Engineer: The binder covers a largely hydrophobic helical face of an acyl carrier protein, along with neighbouring loops.

The target sequence: MASVKEIVLGAIKDINEDLDMEQFANPTDETPLYGDESELDSLSLVMLVGETEARINDEFDKAIVIASEKAMSMRNSPFRSIGALVEFIEGELAEA

The starting minibinder, 81 residues long: MSRLEYLAEKARAFAIFFANEFREDARAGDKEAEKDYEMALGAYNFYIELSEQEGDSESVRLWREKRDEVEEEYEEYRRRQ

Modelled complex:
Amino acid sequence: MASVKEIVLGAIKDINEDLDMEQFANPTDETPLYGDESELDSLSLVMLVGETEARINDEFDKAIVIASEKAMSMRNSPFRSIGALVEFIEGELAEA
Amino acid sequence: MSRLEYLAEKARAFAIFFANEFREDARAGDKEAEKDYEMALGAYNFYIELSEQEGDSESVRLWREKRDEVEEEYEEYRRRQ
């Protein structure tokens, strides 16, 4: 059973396979996903979130939505870093 | 739902998100407004392209109008810099 963090990192690895971005060479919780320090474009971020969502729902037999109005209205955006995204997903799974 | 329809829904959601981030950052004079705008345009363009491929003329028309609005807001922001 893969953890949330393992699934997020797997999706990043697969998206990054063609992009070869330095920010994802040695990913950590602080690795940016969105903002001035991230080189992800809109398409890549959309695809990463979509792929992550699909993998999470398959792994945990759930139907959570990551790119939701809740996520997008949060003061501390889940799209800023790997760690923020993992925490958001873990919270959504606990509530589901 | 097809893979393309699924991605279109996500792109639409992110276009709204990035446009709102742009408006907040521009209002605050935060230079991240430039990145926000770039991300918003990318998401709008992606959604519009997918809508064109599906023949959804109404979505194409509507979301081009939304993109034009954000572009106008960006030009206003640039004039203030």
């Amino acid at each position: 059973m893969a953890s949330v963090k393992e699934i997020v990192l797997g999706a990043i690895k697969d998206i990054n396979e063609d992009l070869d971005m330095e920010q994802f060479a040695n990913p950590t919780d602080e690795t940016p996903l969105y903002g001035d320090e991230s080189e992800l474009d809109s398409l890549s971020l959309v695809m990463l979130v979509g792929e992550t969502e699909a993998r999470i729902n398959d792994e945990f037999d759930k139907a959570i939505v990551i790119a939701s109005e809740k996520a997008m209205s949060m003061r501390n955006s889940p799209f800023r870093s790997i760690g923020a995204l993992v925490e958001f997903i873990e919270g959504e799974l606990a509530e589901a | 739902m097809s893979r393309l329809e699924y991605l279109a829904e996500k792109a639409r959601a992110f276009a709204i998100f990035f446009a709102n981030e742009f408006r907040e950052d521009a209002r605050a004079g935060d230079k991240e407004a430039e990145k926000d705008y770039e991300m918003a345009l990318g998401a709008y363009n992606f959604y519009i392209e997918l809508s064109e491929q599906e023949g959804d003329s109404e979505s194409v028309r509507l979301w081009r109008e939304k993109r034009d609005e954000v572009e106008e807001e960006y030009e206003e922001y640039r004039r203030r810099q």

Analyst: Every structure and effect on binding here is computed, a judgement drawn from a predicted interface rather than a measurement. Each mutant is built on the incumbent, the best design so far, and compared with it.

Engineer: Binder Lys10 forms a salt bridge with target Glu53, and binder Phe17 rests on target Met72 and Phe79. What does K10Q+F17Y do to binding?

Analyst: Predicted binding is about unchanged, so the incumbent stays. Gln10 gives up the salt bridge, while Tyr17 keeps its packing and hydrogen-bonds to target Ser77. The two may offset each other.

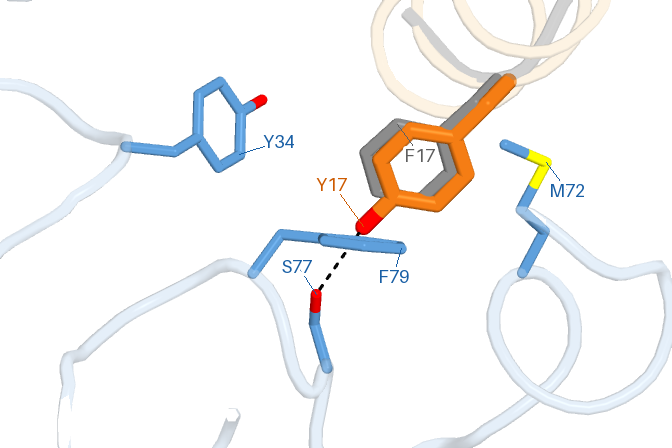
F17Y beside target Met72, Ser77 and Phe79, with the old side chain gray, the new one orange and target residues blue. The close-ups each come from a single predicted structure, whose polar contacts are dashed; only those that persist from model to model count as bonds in the text.

Engineer: Phe14 sits among target Val46, Val49, Ala67, Met72 and Phe79. Binder Glu32 pairs with Arg80, Lys35 touches Gly35, and Phe46 covers Leu43 and Val46, all target partners. Does F14Y+E32W+K35P+F46M improve, impair or maintain binding?

Analyst: The prediction is that it impairs binding. Tyr14 loses target Val49 and Phe79, and the Lys10 salt bridge disappears. A hydroxyl may suit this greasy pocket poorly, but any of the swaps could contribute.

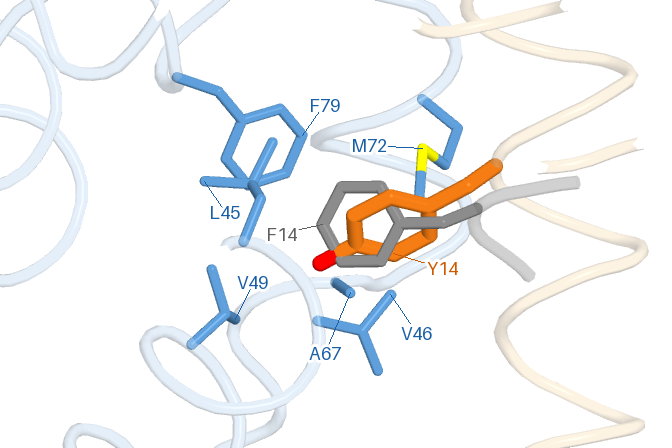
F14Y with target Leu45, Val46, Val49, Ala67, Met72 and Phe79.

Engineer: Binder Ala13 touches target Met72, and binder Gly42 grazes target Ser42. What is the net effect of A13Q+G42K?

Analyst: A large predicted loss, with no reliable placement of the binder. Lysine may not fit where glycine sat, or glutamine may be too polar for Met72.

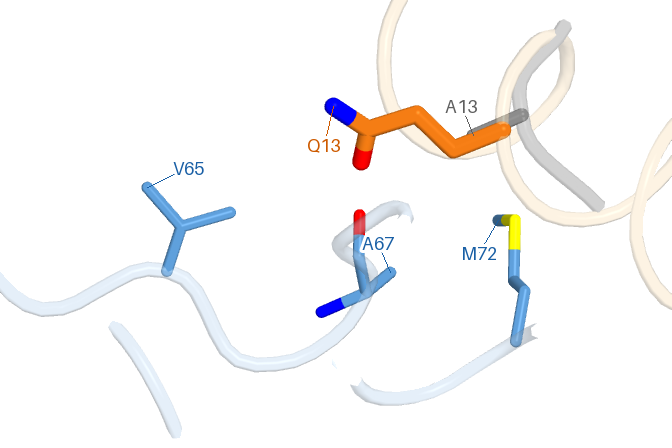
A13Q near target Val65, Ala67 and Met72.

Engineer: Binder Tyr6 hydrogen-bonds to target Gly50 and Glu53, and binder Asp36 to target Tyr34. Phe17 lies on target Met72 and Phe79, and Ala40 brushes target Ser42. Which way does affinity move with Y6H+F17L+D36Y+A40I?

Analyst: Sharply downward in the prediction. No dependable complex emerges, so contacts cannot identify the responsible swap.

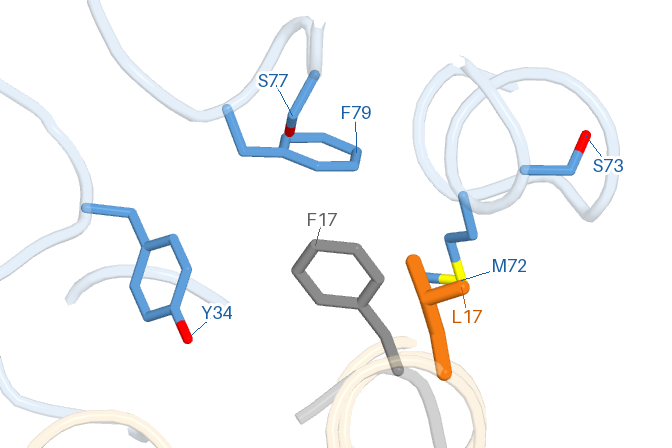
F17L laid onto the earlier pose, near target Tyr34, Met72 and Phe79.

Engineer: Next to Phe17, binder Phe18 packs against target Tyr34 and Leu45. Is F17W+F18I tolerated?

Analyst: No, predicted affinity falls steeply and the docking becomes uncertain. Both swaps stay hydrophobic, which suggests that shape matters too.

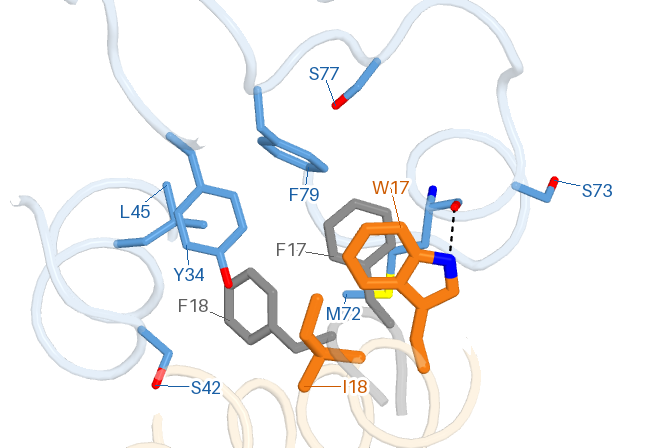
F17W+F18I with target Tyr34, Leu45, Met72 and Phe79.

Engineer: Phe14 fills its hydrophobic pocket, and binder Ala43 just reaches target Ser42. What follows from F14Q+A43E?

Analyst: Modelled binding becomes far weaker, without a trustworthy pose. An amide probably cannot replace the ring's packing, though glutamate could also crowd Ser42.

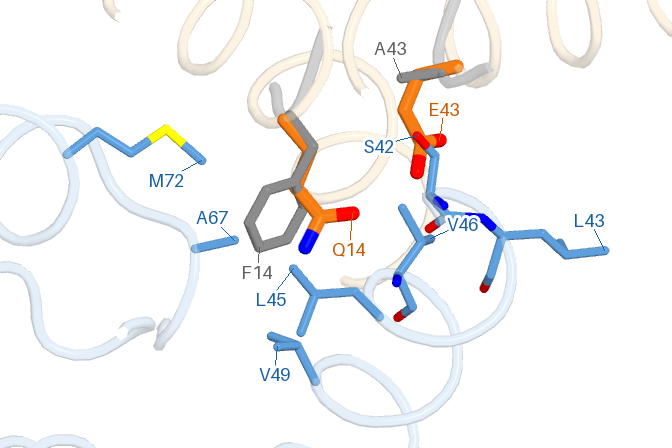
F14Q+A43E laid onto the earlier pose, near target Ser42, Val46, Val49 and Met72.

Engineer: Binder Lys35 touches target Gly35 and hydrogen-bonds to the target's Ser38 backbone. What is your estimate for K35E?

Analyst: It likely impairs binding, by the prediction. Glu35 bonds to the backbone of target Asp36 but brings like charges together, and the binder's hydrogen bond to target Tyr34 goes. This acidic loop probably repels another carboxylate.

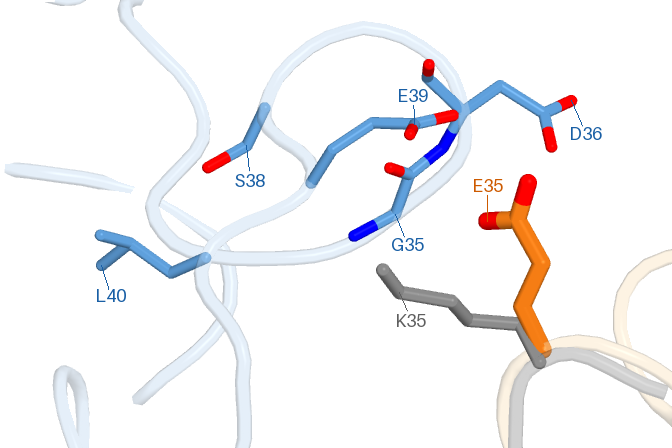
K35E beside target Gly35, Asp36 and Ser38.

Engineer: Ala13 touches only target Met72, and binder Glu24 has no lasting contact. What is the net effect of A13L+E24D?

Analyst: A predicted gain, making this the incumbent. Leu13 spans target Ser68, Glu69 and Met72, while binder Leu7 picks up target Met47 and Lys10 reaches target Ala67. Asp24 stays out of contact, so leucine's added packing is the likelier cause, though it is not isolated.

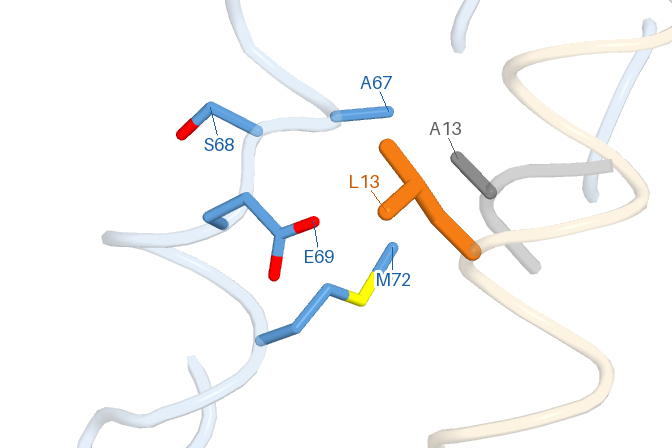
A13L with target Ser68, Glu69 and Met72.

Engineer: Leu7 now leans on target Met47. Where does L7A take affinity?

Analyst: Downward, as modelled. Ala7 only skims target Val46 and is presumably too short to cover the methionine.

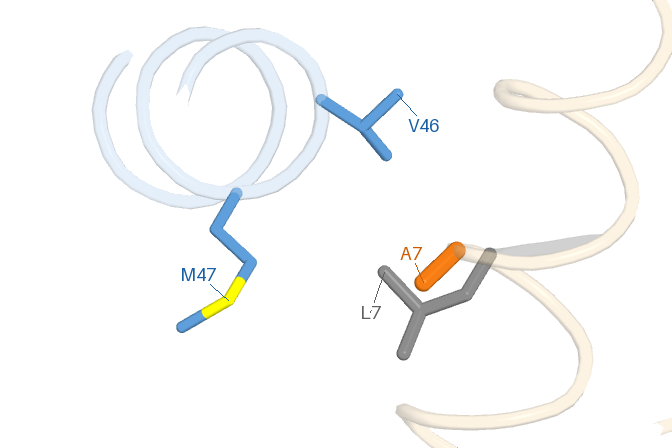
L7A near target Val46 and Met47.

Engineer: Tyr6 touches target Gly50 and Glu53, Lys10 bonds to the target's Ala67 backbone, Phe14 fills its pocket, and Glu32 meets target Gly35 and Asp36. Is Y6L+K10W+F14Q+E32D tolerated?

Analyst: No, much predicted affinity is lost, and the binder finds no convincing position. The recurrence of F14Q makes it a suspect, but it again has company.

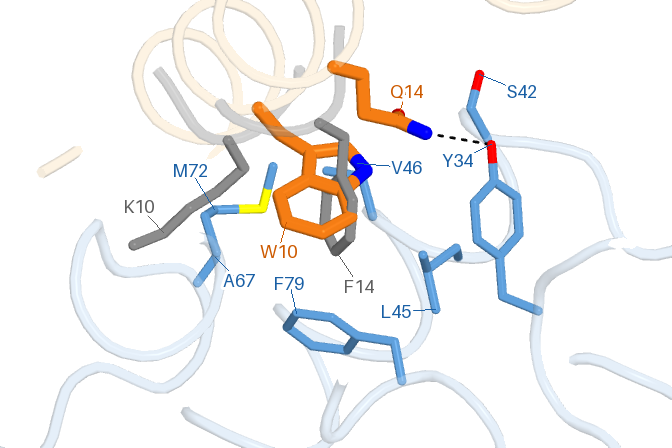
K10W+F14Q with target Val46, Ala67, Met72 and Phe79.

Engineer: Glu32 hydrogen-bonds to the backbone of target Asp36, close to that residue's negative charge. What consequence does E32S have?

Analyst: Predicted binding becomes stronger, and this mutant takes over as incumbent. Ser32 keeps the backbone hydrogen bond without the charge, which plausibly relieves repulsion.

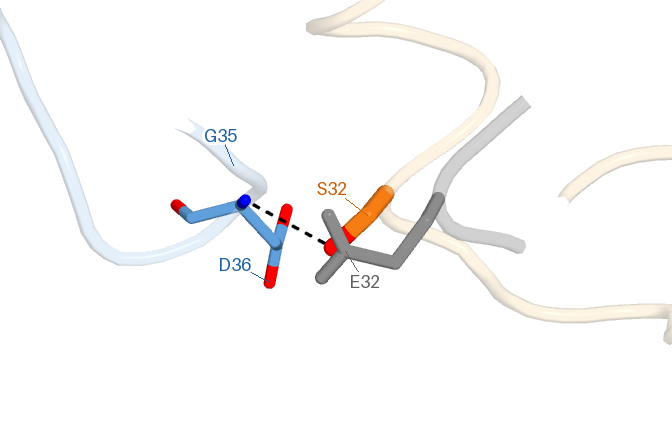
E32S beside target Gly35 and Asp36.

Engineer: Binder Arg3 has no steady partner, Tyr6 bonds to target Glu53, Lys35 contacts target Gly35 and Leu40, and binder Asp36 scarcely meets target Tyr34. How would you call R3Y+Y6S+K35Y+D36F?

Analyst: Binding is expected to improve, and the incumbent gains all four swaps. Phe36 packs against target Tyr34, and Tyr35 hydrogen-bonds to the target's Gly35 backbone. Tyr3 and Ser6 make only glancing contact. Trading an acid for a ring beside this loop may help, but no swap can claim the credit alone.

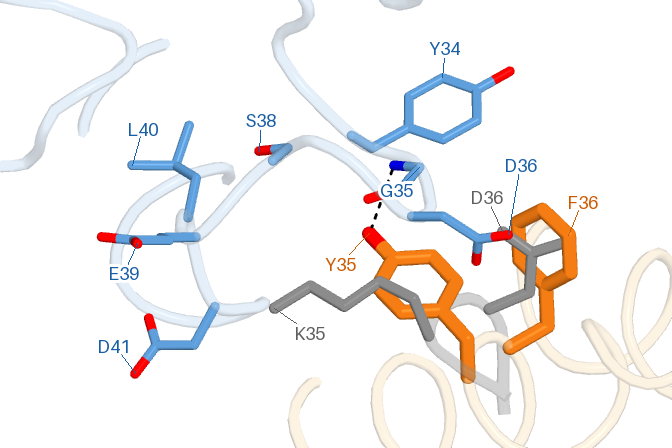
K35Y+D36F with target Tyr34, Gly35 and Asp36.

Engineer: Leu13 lies against target Ser68 and Met72, and Phe36 against target Tyr34. What is the net result of L13F+F36W?

Analyst: A large computed loss. Trp36 still meets Tyr34, and Phe13 extends to target Ala67 and Phe79, but binder Phe14 loses target Met72. The bulkier residue 13 may intrude on its neighbour's pocket, although tryptophan could share the blame.

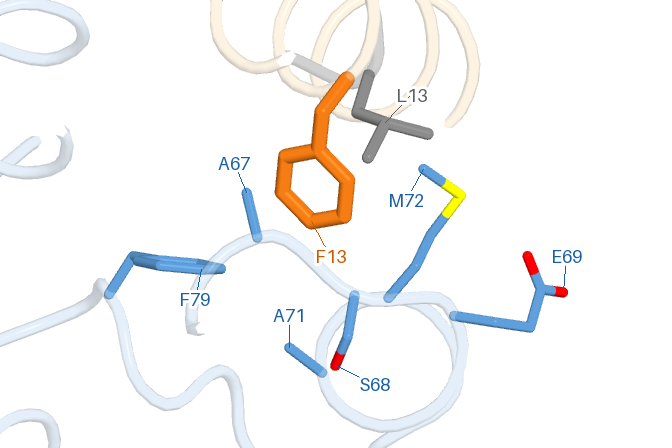
L13F among target Ala67, Ser68, Met72 and Phe79.

Engineer: Phe14 contacts target Leu45, Val46, Val49, Met72 and Phe79. Which direction does affinity take with F14D?

Analyst: Far downward in the model, with no credible docking. This lone swap shows that the position matters, probably because aspartate removes the ring and puts a charge among nonpolar side chains.

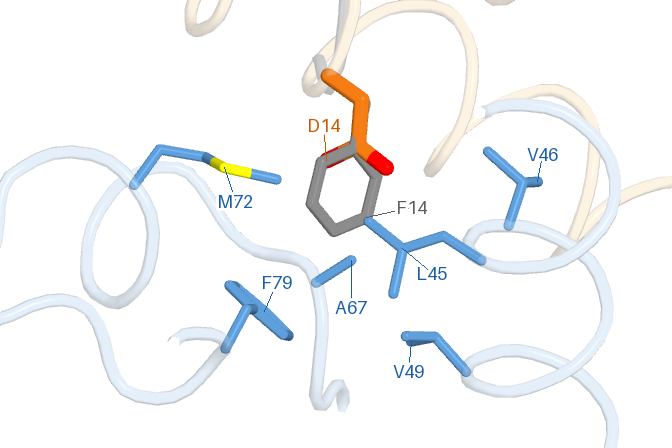
F14D laid onto the earlier pose, among target Leu45, Val46, Val49, Met72 and Phe79.

Engineer: Phe17 now touches target Tyr34 and Met72. Is F17M tolerated?

Analyst: No, predicted affinity drops. Met17 keeps both partners, so the contacts do not explain it. A rigid ring may simply fit better.

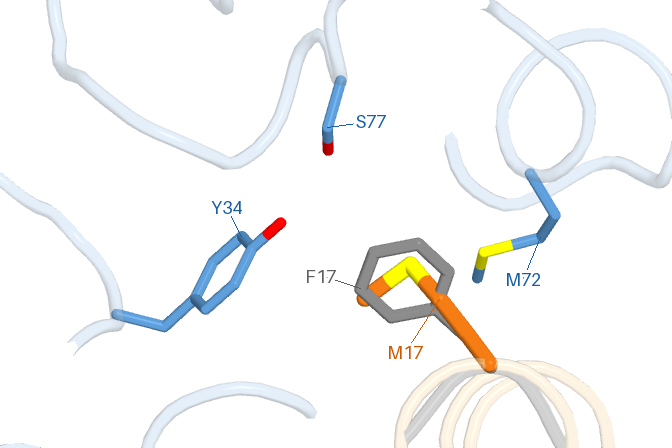
F17M with target Tyr34, Met72 and Ser77.

Engineer: Binder Met39 rests on target Asp41 and Ser42, with a backbone hydrogen bond to Ser42. With Phe17 still on target Tyr34 and Met72, what does F17M+M39E do?

Analyst: Modelled binding becomes far weaker, a bigger fall than with F17M alone, which implicates M39E. Glu39 adds hydrogen bonds to target Ser42, but these apparently cannot repay the cost of an acid beside target Asp41.

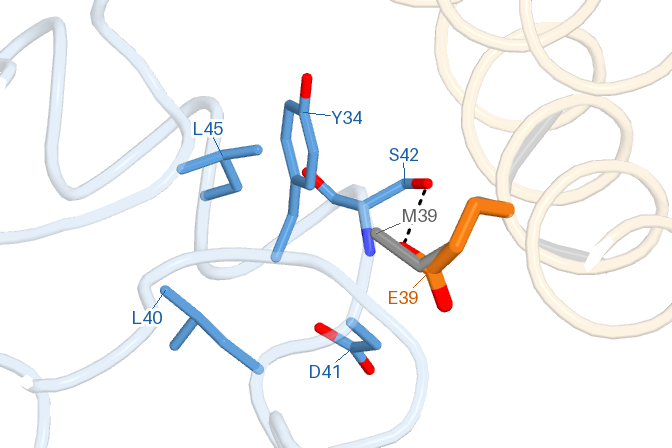
M39E beside target Asp41 and Ser42.

Engineer: Which design comes out best overall?

Analyst: The one carrying R3Y+Y6S+A13L+E24D+E32S+K35Y+D36F. It has a confidently modelled interface and is predicted to bind far better than the start.

Its sequence: MSYLESLAEKARLFAIFFANEFRDDARAGDKSAEYFYEMALGAYNFYIELSEQEGDSESVRLWREKRDEVEEEYEEYRRRQ

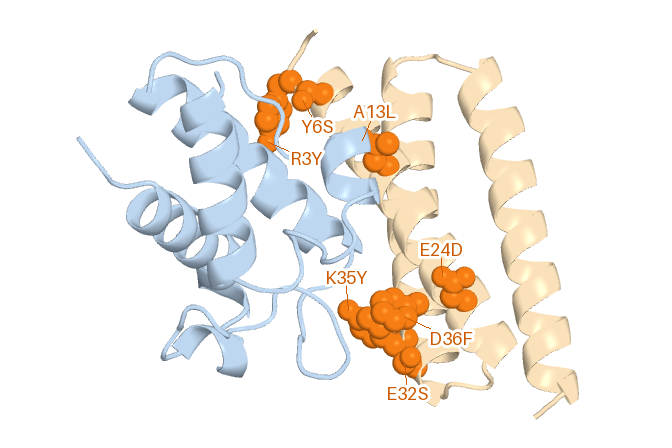
The final complex, with the target pale blue, the binder pale orange and side chains that differ from the start as orange spheres.

Engineer: So what does this target want from a binder?

Analyst: The predictions favor a well-fitted hydrophobic core on the binder's first helix. Phe14 fills the pocket between target Val46, Val49, Met72 and Phe79, flanked by Leu13 and the rings of Phe17 and Phe18. Leu7 covers target Met47, and Lys10 pairs with target Glu53.

On the second helix, they favor uncharged residues facing the target's acidic loop: small, polar Ser32, and Met39 against target Ser42. Tyr35 and Phe36 also suit this region, though the evidence for them is joint, and Phe46 covers target Leu43, Val46 and Met47.

They disfavor polarity at binder position 14, acids at 32, 35 and 39, and shortening Leu7. Extra bulk at 13 and 36 together also fares badly, as do the combinations that enlarge the binder's small residues facing target Ser42.